# Changes to a minibinder against a DUF982 domain-containing protein

The target was a DUF982 domain-containing protein from Phyllobacteriaceae.

Target sequence: MDTTAFRISVRLSLGGDVVEVDTLNEAAEFLRHWPAARRGPVYTCALKGCEAALGGTMKVEDARRAFESFARITGILVNSRRIAVGPGATGLSFPGTAVRH

Starting minibinder: NKNKSMSKAYEEIQEIMNEVFEAAKKVKDKDKEERKKEIEEVMKKLLEKLKKISPELYEDLKKLVKVLYKLLKIQI

Computed backbone of the complex, before any changes:
Amino acid sequence: MDTTAFRISVRLSLGGDVVEVDTLNEAAEFLRHWPAARRGPVYTCALKGCEAALGGTMKVEDARRAFESFARITGILVNSRRIAVGPGATGLSFPGTAVRH
Amino acid sequence: NKNKSMSKAYEEIQEIMNEVFEAAKKVKDKDKEERKKEIEEVMKKLLEKLKKISPELYEDLKKLVKVLYKLLKIQI
């Protein structure tokens, strides 16, 4: 639905690739595939925020910020050209990624 | 590197948010205004703690805590 679109995409660094999350549905789907062993209160806040926005009880922008904060706290957010270096976040890379340099 | 500091910050953020969720559960049956007041007091205390733990993450945590506050008002 067009009303679920983020005003600004949330960019994630996953295994050396940049993935853009453009909608509430994409964010919620990403969260539902987040490893079960890493589903703590930060995860819960982001998922519930996205679900509340899908249900019309939270603004889309507030859910986007919650998802963005989740991504930053877990070390997968692409923020600027000087990317915040999270040592644990950069340990996952595949040999086939051409954009890795 | 700062791997120990980052790990401690992640743990503390999880604990802080868990405390807010637990506080919300304990006041679930109370008046709407009383629930809001109790949650605001807990969040205020925890924001000060977050600032001391990780100044770098504090700005991001403020955004997350703001959303958490709104979720708790909706869920309460």

All structures, and all judgments of whether a change helped, hurt or preserved binding, were computed rather than measured.

## Trial 1

The binder's glutamine 14 was changed to glycine and leucine 71 to alanine. Gln14 had packed against target Pro41 and Val42 and hydrogen-bonded to the Val42 backbone, while Leu71 lay against target Lys48 and Met58.

Modeling suggested that the pair greatly loosened binding relative to the starting design, which was kept. No reliable bound arrangement emerged. Trimming both side chains probably removed support at two separate sites, and glycine may also have weakened the first helix.

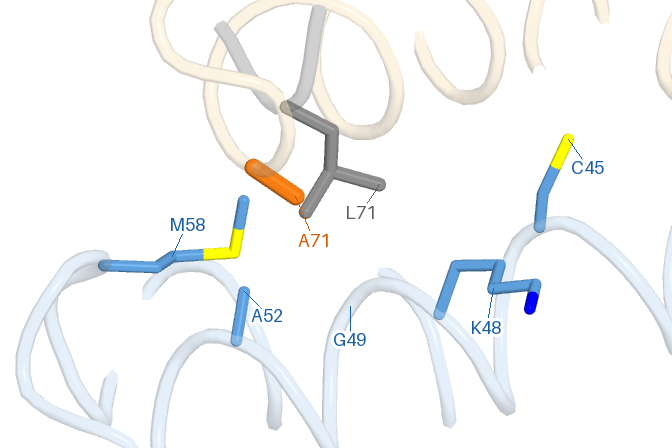
Binder leucine 71 to alanine near target Lys48 and Met58, with the old side chain gray, the new one orange and target residues blue. Throughout, dashed lines are the polar contacts of just the one model drawn; the description keeps to bonds found in a majority of the models.

## Trial 2

Binder methionine 6 was changed to arginine, glutamine 14 to glutamate and leucine 50 to alanine. Only Gln14 had steadily touched the target, at Pro41 and Val42.

Association was predicted to be favored over the starting design, and all three changes were carried forward. Glu14 kept the packing and backbone hydrogen bond and also reached target Gly40. A carboxylate can accept a strong hydrogen bond from a backbone NH, a plausible benefit here. Arg6 and Ala50 made no lasting contact, but their contribution could not be excluded.

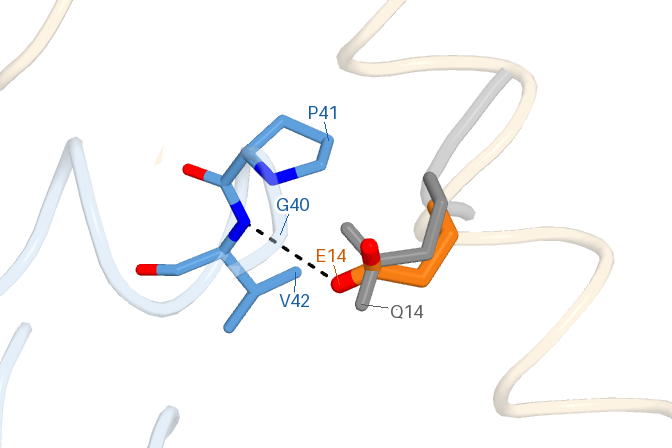
Binder glutamine 14 to glutamate beside target Gly40, Pro41 and Val42.

## Trial 3

Binder isoleucine 13 was changed to leucine and aspartate 60 to asparagine. Ile13 had rested on target Ile73. Asp60 had packed against target Ser69, Arg72 and Ile73, forming a hydrogen bond with Ser69 and a salt bridge with Arg72.

The binder ended up with far worse predicted binding than the best design so far, and both changes were dropped. It could not be placed confidently on the target. Asparagine lacks the charge for the salt bridge, a likely cost, although leucine's different branching may also have mattered.

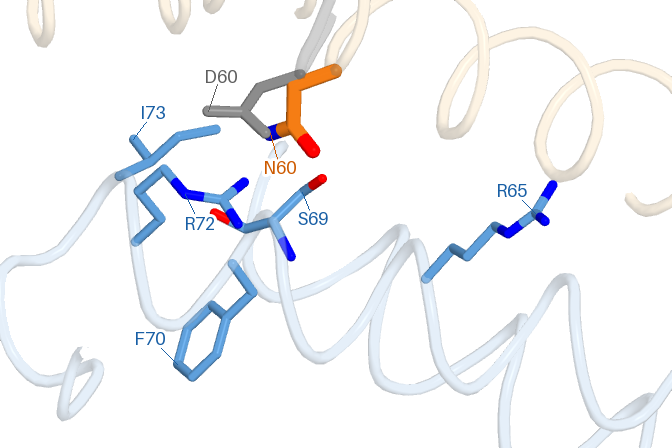
Binder aspartate 60 to asparagine, overlaid on the earlier design's pose, near target Ser69, Arg72 and Ile73.

## Trial 4

Binder asparagine 18 was changed to isoleucine and aspartate 60 to glutamine. Asn18 had only grazed target Pro41, whereas Asp60 bonded to target Ser69 and Arg72.

Predicted recognition of the target was much poorer, and the variant was discarded. The model gave no dependable complex. Loss of the charge at position 60 was again a plausible cause, though isoleucine's effect was not separated from it.

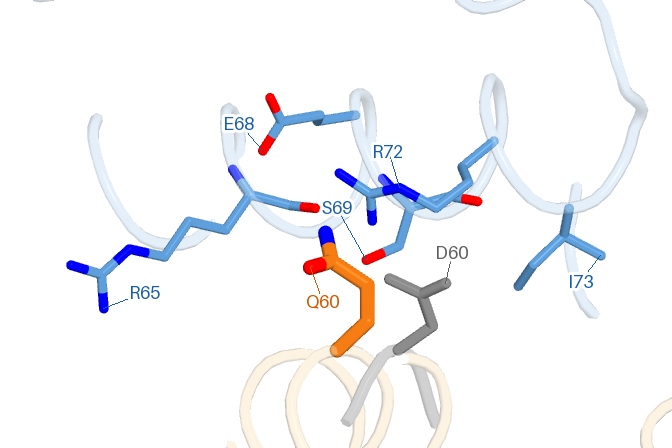
Binder aspartate 60 to glutamine, overlaid on the earlier design's pose, near target Ser69, Arg72 and Ile73.

## Trial 5

Binder tyrosine 10 was changed to glutamine, aspartate 60 to histidine and leucine 71 to aspartate. Their main target partners had been Ile73 for Tyr10, Ser69 and Arg72 for Asp60, and Lys48 and Met58 for Leu71.

The variant was expected to lose a great deal of affinity and was not kept. Its position on the target was unresolved. Two packing side chains had become more polar and the acid facing Arg72 was gone, and any of these could have contributed.

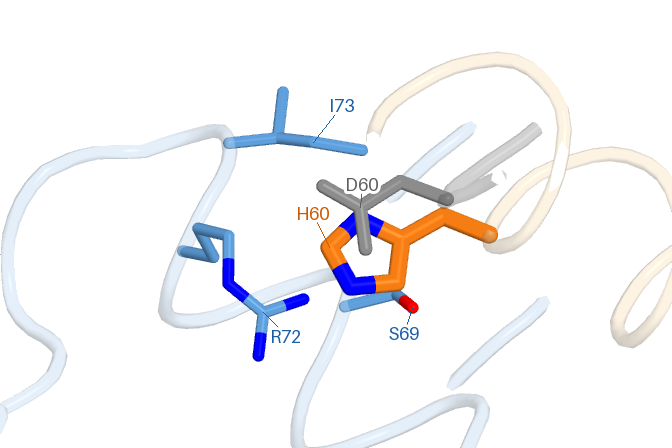
Binder aspartate 60 to histidine, overlaid on the earlier design's pose, near target Ser69, Arg72 and Ile73.

## Trial 6

Binder asparagine 18 was changed to tyrosine, phenylalanine 21 to isoleucine and aspartate 60 to glutamine. Asn18 had brushed target Pro41, Phe21 had covered Pro41 and Thr44, and Asp60 had engaged Ser69, Arg72 and Ile73.

The modeled complex suggested looser binding than in the best design so far, which stayed in place. Gln60 still hydrogen-bonded to target Ser69 and touched Arg72 and Ile73, but formed no salt bridge. Tyr18 packed on Pro41, Ile21 scarcely reached it, and binder Glu14 lost its packing on Val42. The result was consistent with the charge at position 60 mattering beyond its hydrogen bond.

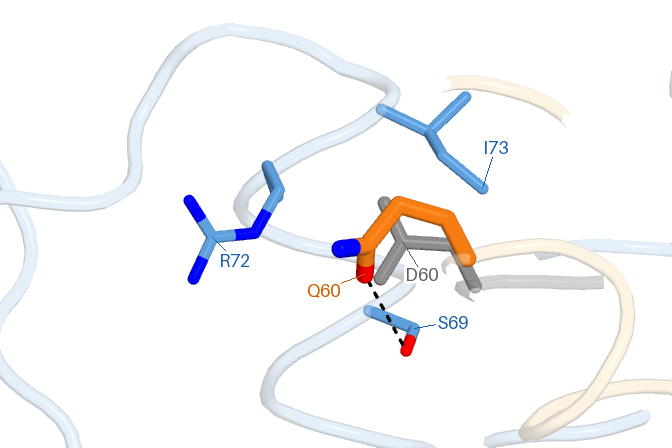
Binder aspartate 60 to glutamine beside target Ser69, Arg72 and Ile73.

## Trial 7

Binder tyrosine 10 was changed to phenylalanine and leucine 57 to tyrosine. Tyr10 had packed on target Ile73, while Leu57, in a loop, had no regular target contact.

Computed association was favored over the best design so far, and both changes were adopted. Phe10 retained the Ile73 contact without a hydroxyl, and Tyr57 now lay against target Arg72 and Ile73. An aromatic ring suits both an arginine's flat end and an isoleucine's nonpolar surface, so this added coverage may explain the gain, though neither change was tested alone.

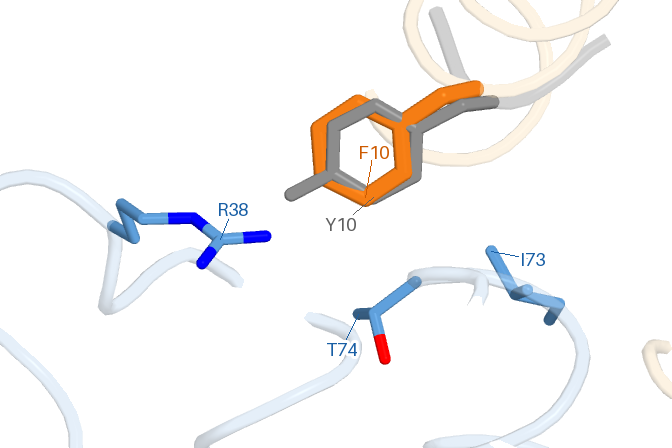
Binder tyrosine 10 to phenylalanine near target Arg38, Ile73 and Thr74.

## Trial 8

Binder lysine 63 was changed to isoleucine and isoleucine 74 to asparagine. Lys63 had packed against target Arg65, close to the like charge of Arg72. Ile74 had no steady target partner.

The binder was predicted to bind about as well as before, and neither change was retained. Ile63 still packed on Arg65, and Asn74 hydrogen-bonded to the backbone of target Thr57. Removing a possible repulsion and adding a peripheral hydrogen bond brought no evident net benefit.

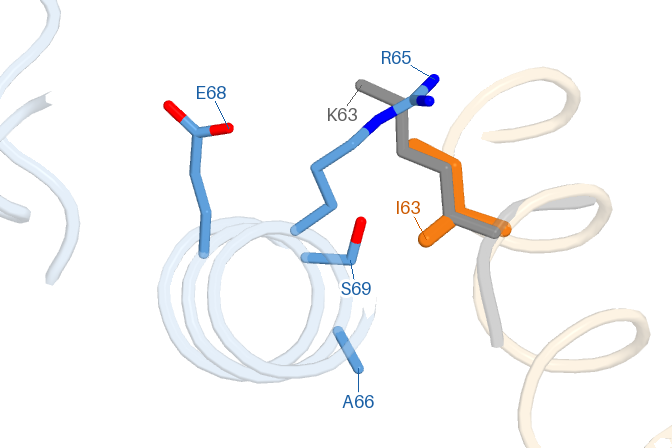
Binder lysine 63 to isoleucine near target Arg65, Ala66, Glu68 and Ser69.

## Trial 9

Binder alanine 9 was changed to glycine, asparagine 18 to glutamine and leucine 68 to threonine. Ala9 had no stable target contact, Asn18 lay against target Pro41, and Leu68 skimmed Cys45.

Modeled recognition was intact, and the best design so far was unchanged. Gln18 and Thr68 only lightly touched Pro41 and Cys45, respectively. Binder Met17 gained packing on target Val42, while binder Val67 lost it on Ala66. These small shifts may have offset each other.

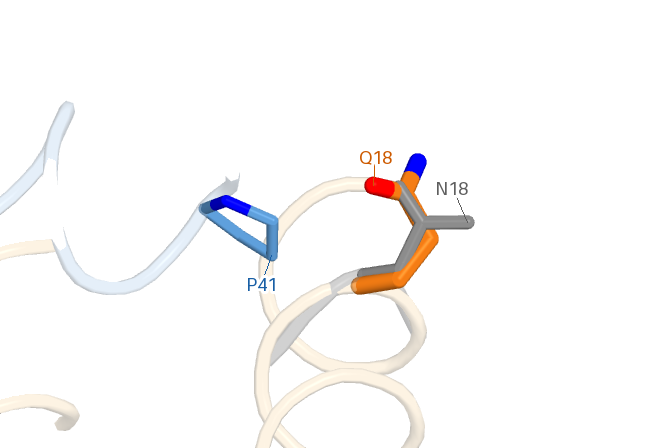
Binder asparagine 18 to glutamine beside target Pro41.

## Trial 10

Binder glutamate 14 was changed to aspartate and methionine 17 to glutamine. Glu14 had lain along target Gly40, Pro41 and Val42, bonding to the Val42 backbone, and Met17 had packed on Pro41 and Cys45.

The variant was predicted to lose much of its affinity and was set aside. No trustworthy bound structure resulted. The shorter aspartate may have failed to reach the backbone, and glutamine's amide may have suited the nonpolar patch poorly.

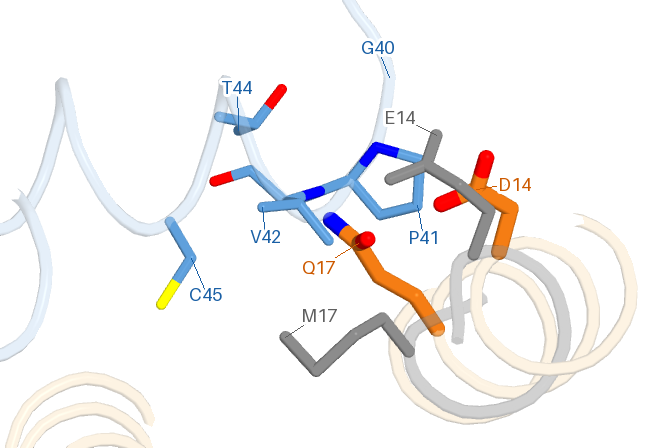
Binder methionine 17 to glutamine and glutamate 14 to aspartate, overlaid on the earlier design's pose, near target Gly40, Pro41, Val42 and Cys45.

## Trial 11

Binder lysine 4 was changed to glutamate, serine 54 to alanine and lysine 63 to isoleucine. Only Lys63 had consistently met the target, at Arg65.

The model suggested essentially unchanged binding, and the changes were not adopted. Ile63 again packed on Arg65, suggesting that this contact needed no charge. Binder Lys66 lost its salt bridge with target Asp62, and binder Val67 its packing on Met58, without apparent net cost.

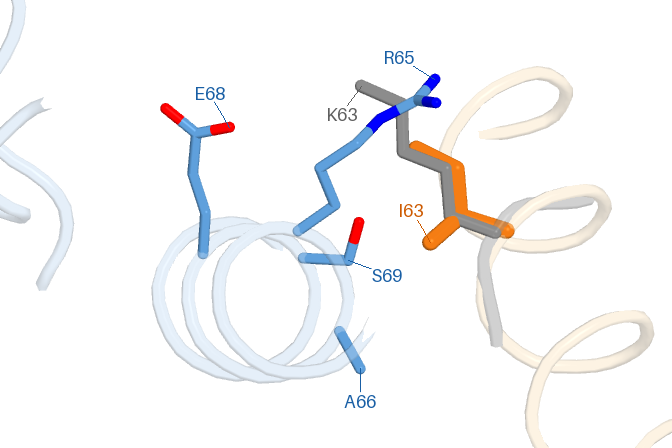
Binder lysine 63 to isoleucine near target Arg65, Ala66, Glu68 and Ser69.

## Trial 12

Binder phenylalanine 21 and lysine 66 were each changed to isoleucine. Phe21 had rested on target Pro41 and Thr44, and Lys66 had formed a salt bridge with Asp62.

Predicted association was on par with the best design so far, which was retained. Ile21 only grazed Pro41, and Ile66 made no steady contact. Both the ring and this salt bridge appeared dispensable, the latter perhaps because binder Lys70 could also pair with Asp62.

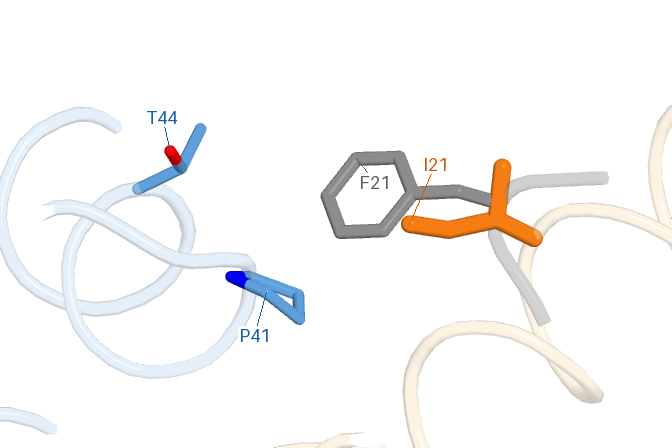
Binder phenylalanine 21 to isoleucine beside target Pro41 and Thr44.

## Trial 13

Binder arginine 6 was changed to glutamate and leucine 68 to alanine. They had made only glancing contact with target Gly75 and Cys45, respectively.

Computed binding ended up about the same, and neither change was kept. Glu6 had no lasting target contact, Ala68 still brushed Cys45, and binder Phe21 gained packing on Cys45. Tolerance of a charge reversal and a truncation suggested that both positions were marginal.

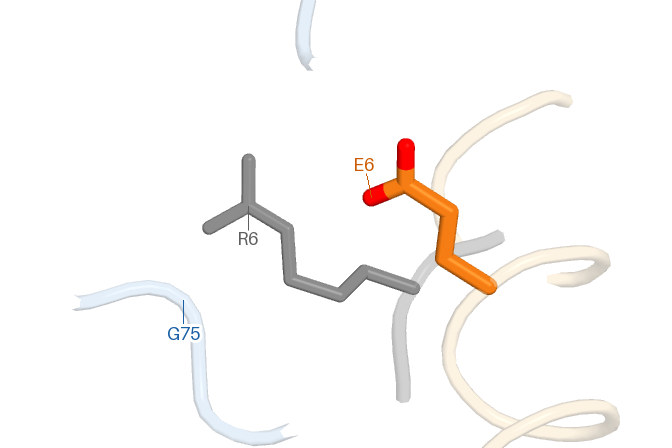
Binder arginine 6 to glutamate near target Gly75.

## Trial 14

Binder arginine 6 was changed to leucine, asparagine 18 to methionine and leucine 64 to asparagine. Arg6 had skimmed target Gly75 and Asn18 had touched Pro41, while Leu64 sat among Val42, Cys45, Ala66 and Ser69.

Recognition was predicted to be far poorer, and the variant was dropped. Modeling did not settle on a complex. Because positions 6 and 18 had tolerated other changes, the likeliest cause was a polar amide entering Leu64's largely nonpolar site.

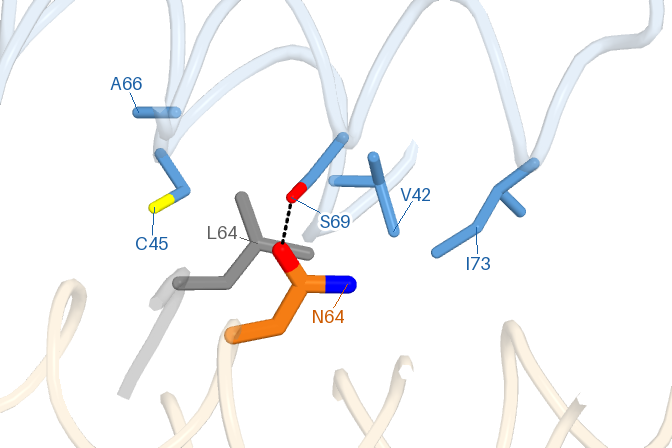
Binder leucine 64 to asparagine among target Val42, Cys45, Ala66 and Ser69.

## Trial 15

Binder asparagine 1 was changed to serine and phenylalanine 21 to alanine. Asn1 had no regular target contact, and Phe21 had packed on target Pro41 and Thr44.

The variant was expected to keep the affinity of the best design so far, but did not replace it. Neither new residue steadily touched the target, further suggesting that the ring contributed little.

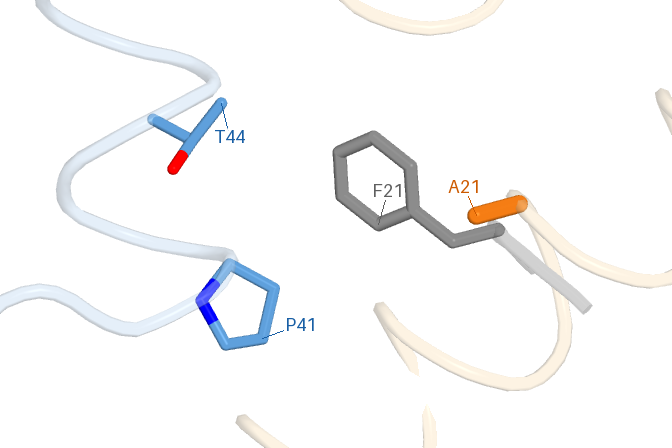
Binder phenylalanine 21 to alanine near target Pro41 and Thr44.

## Trial 16

Binder phenylalanine 21 was changed to asparagine and leucine 72 to histidine. Phe21 had covered target Pro41 and Thr44, while Leu72 had no persistent target contact.

The modeled complex suggested tighter binding, and both changes were carried forward. Asn21 scarcely met Pro41, and His72 made no steady contact. The contacts did not explain the gain, and neither change could be credited alone.

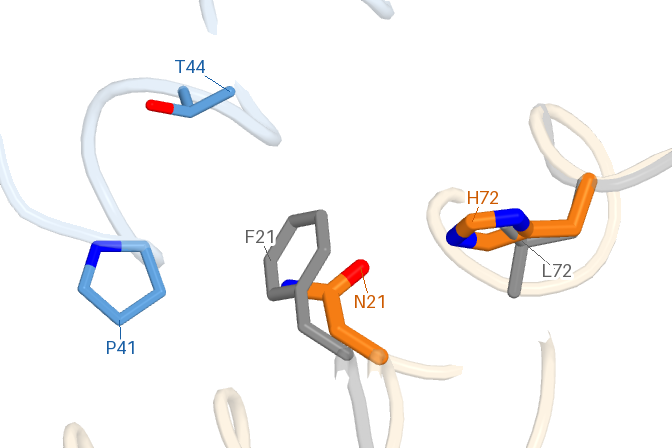
Binder phenylalanine 21 to asparagine and leucine 72 to histidine, with target Pro41 and Thr44.

## Trial 17

Binder asparagine 18 was changed to glutamine and lysine 30 to phenylalanine. Asn18 had lightly touched target Pro41, and Lys30, in a loop, had no steady target partner.

Predicted association was disfavored relative to the best design so far, and the pair was discarded. The contacts at both positions were unchanged and offered no explanation. Gln18 had been tolerated in trial 9, which tentatively pointed to Phe30, although the rest of the binder differed.

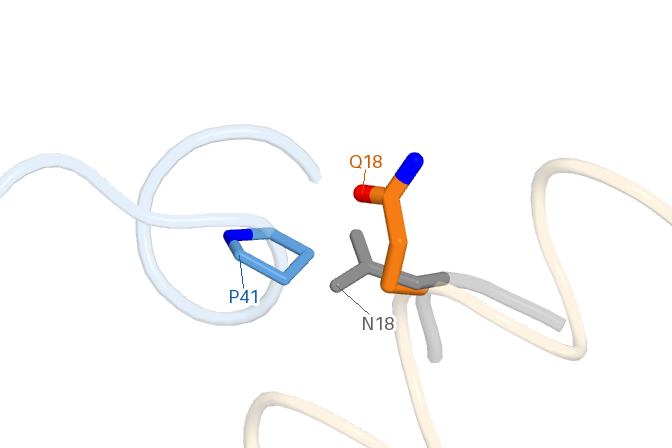
Binder asparagine 18 to glutamine beside target Pro41.

## The best design and the target's preferences

The best design came from trial 16 and was predicted to bind far better than the start, with a confidently modeled interface. It carried Arg6, Glu14 and Ala50 from trial 2, Phe10 and Tyr57 from trial 7, and Asn21 and His72 from trial 16.

Final sequence: NKNKSRSKAFEEIEEIMNEVNEAAKKVKDKDKEERKKEIEEVMKKLLEKAKKISPEYYEDLKKLVKVLYKLHKIQI

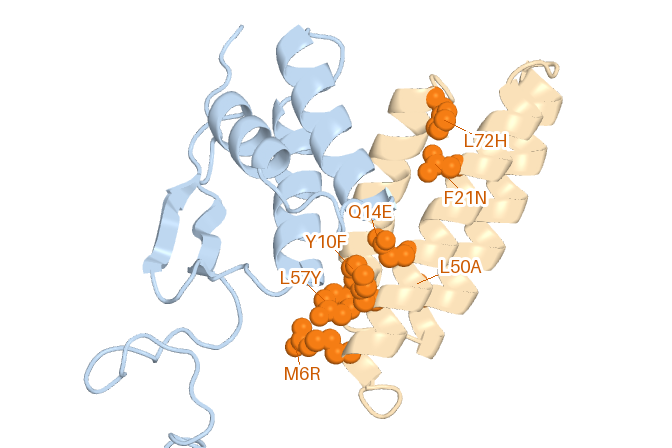
The whole final complex, with the target pale blue, the binder pale orange and side chains differing from the start as orange spheres.

The predictions favored a nonpolar center, with binder Leu64 and Val67 against target Cys45 and Ala66, Met17 on Pro41 and Cys45, and Leu71 on Lys48 and Met58. Around target Ile73 they favored binder Phe10, Ile13 and Tyr57, the last also covering Arg72. Two acids accompanied this packing: binder Glu14, long enough to reach the target's Val42 backbone, and Asp60, paired with Ser69 and Arg72. Binder Lys70 kept a salt bridge to target Asp62 but was never varied, while positions 6, 21, 63, 66 and 68 accepted quite different side chains.

Although all changes were tested in combination, the predictions argued against removing the charge at binder position 60, shortening position 14, shrinking position 71, or placing polar side chains at positions 17, 64 and 71.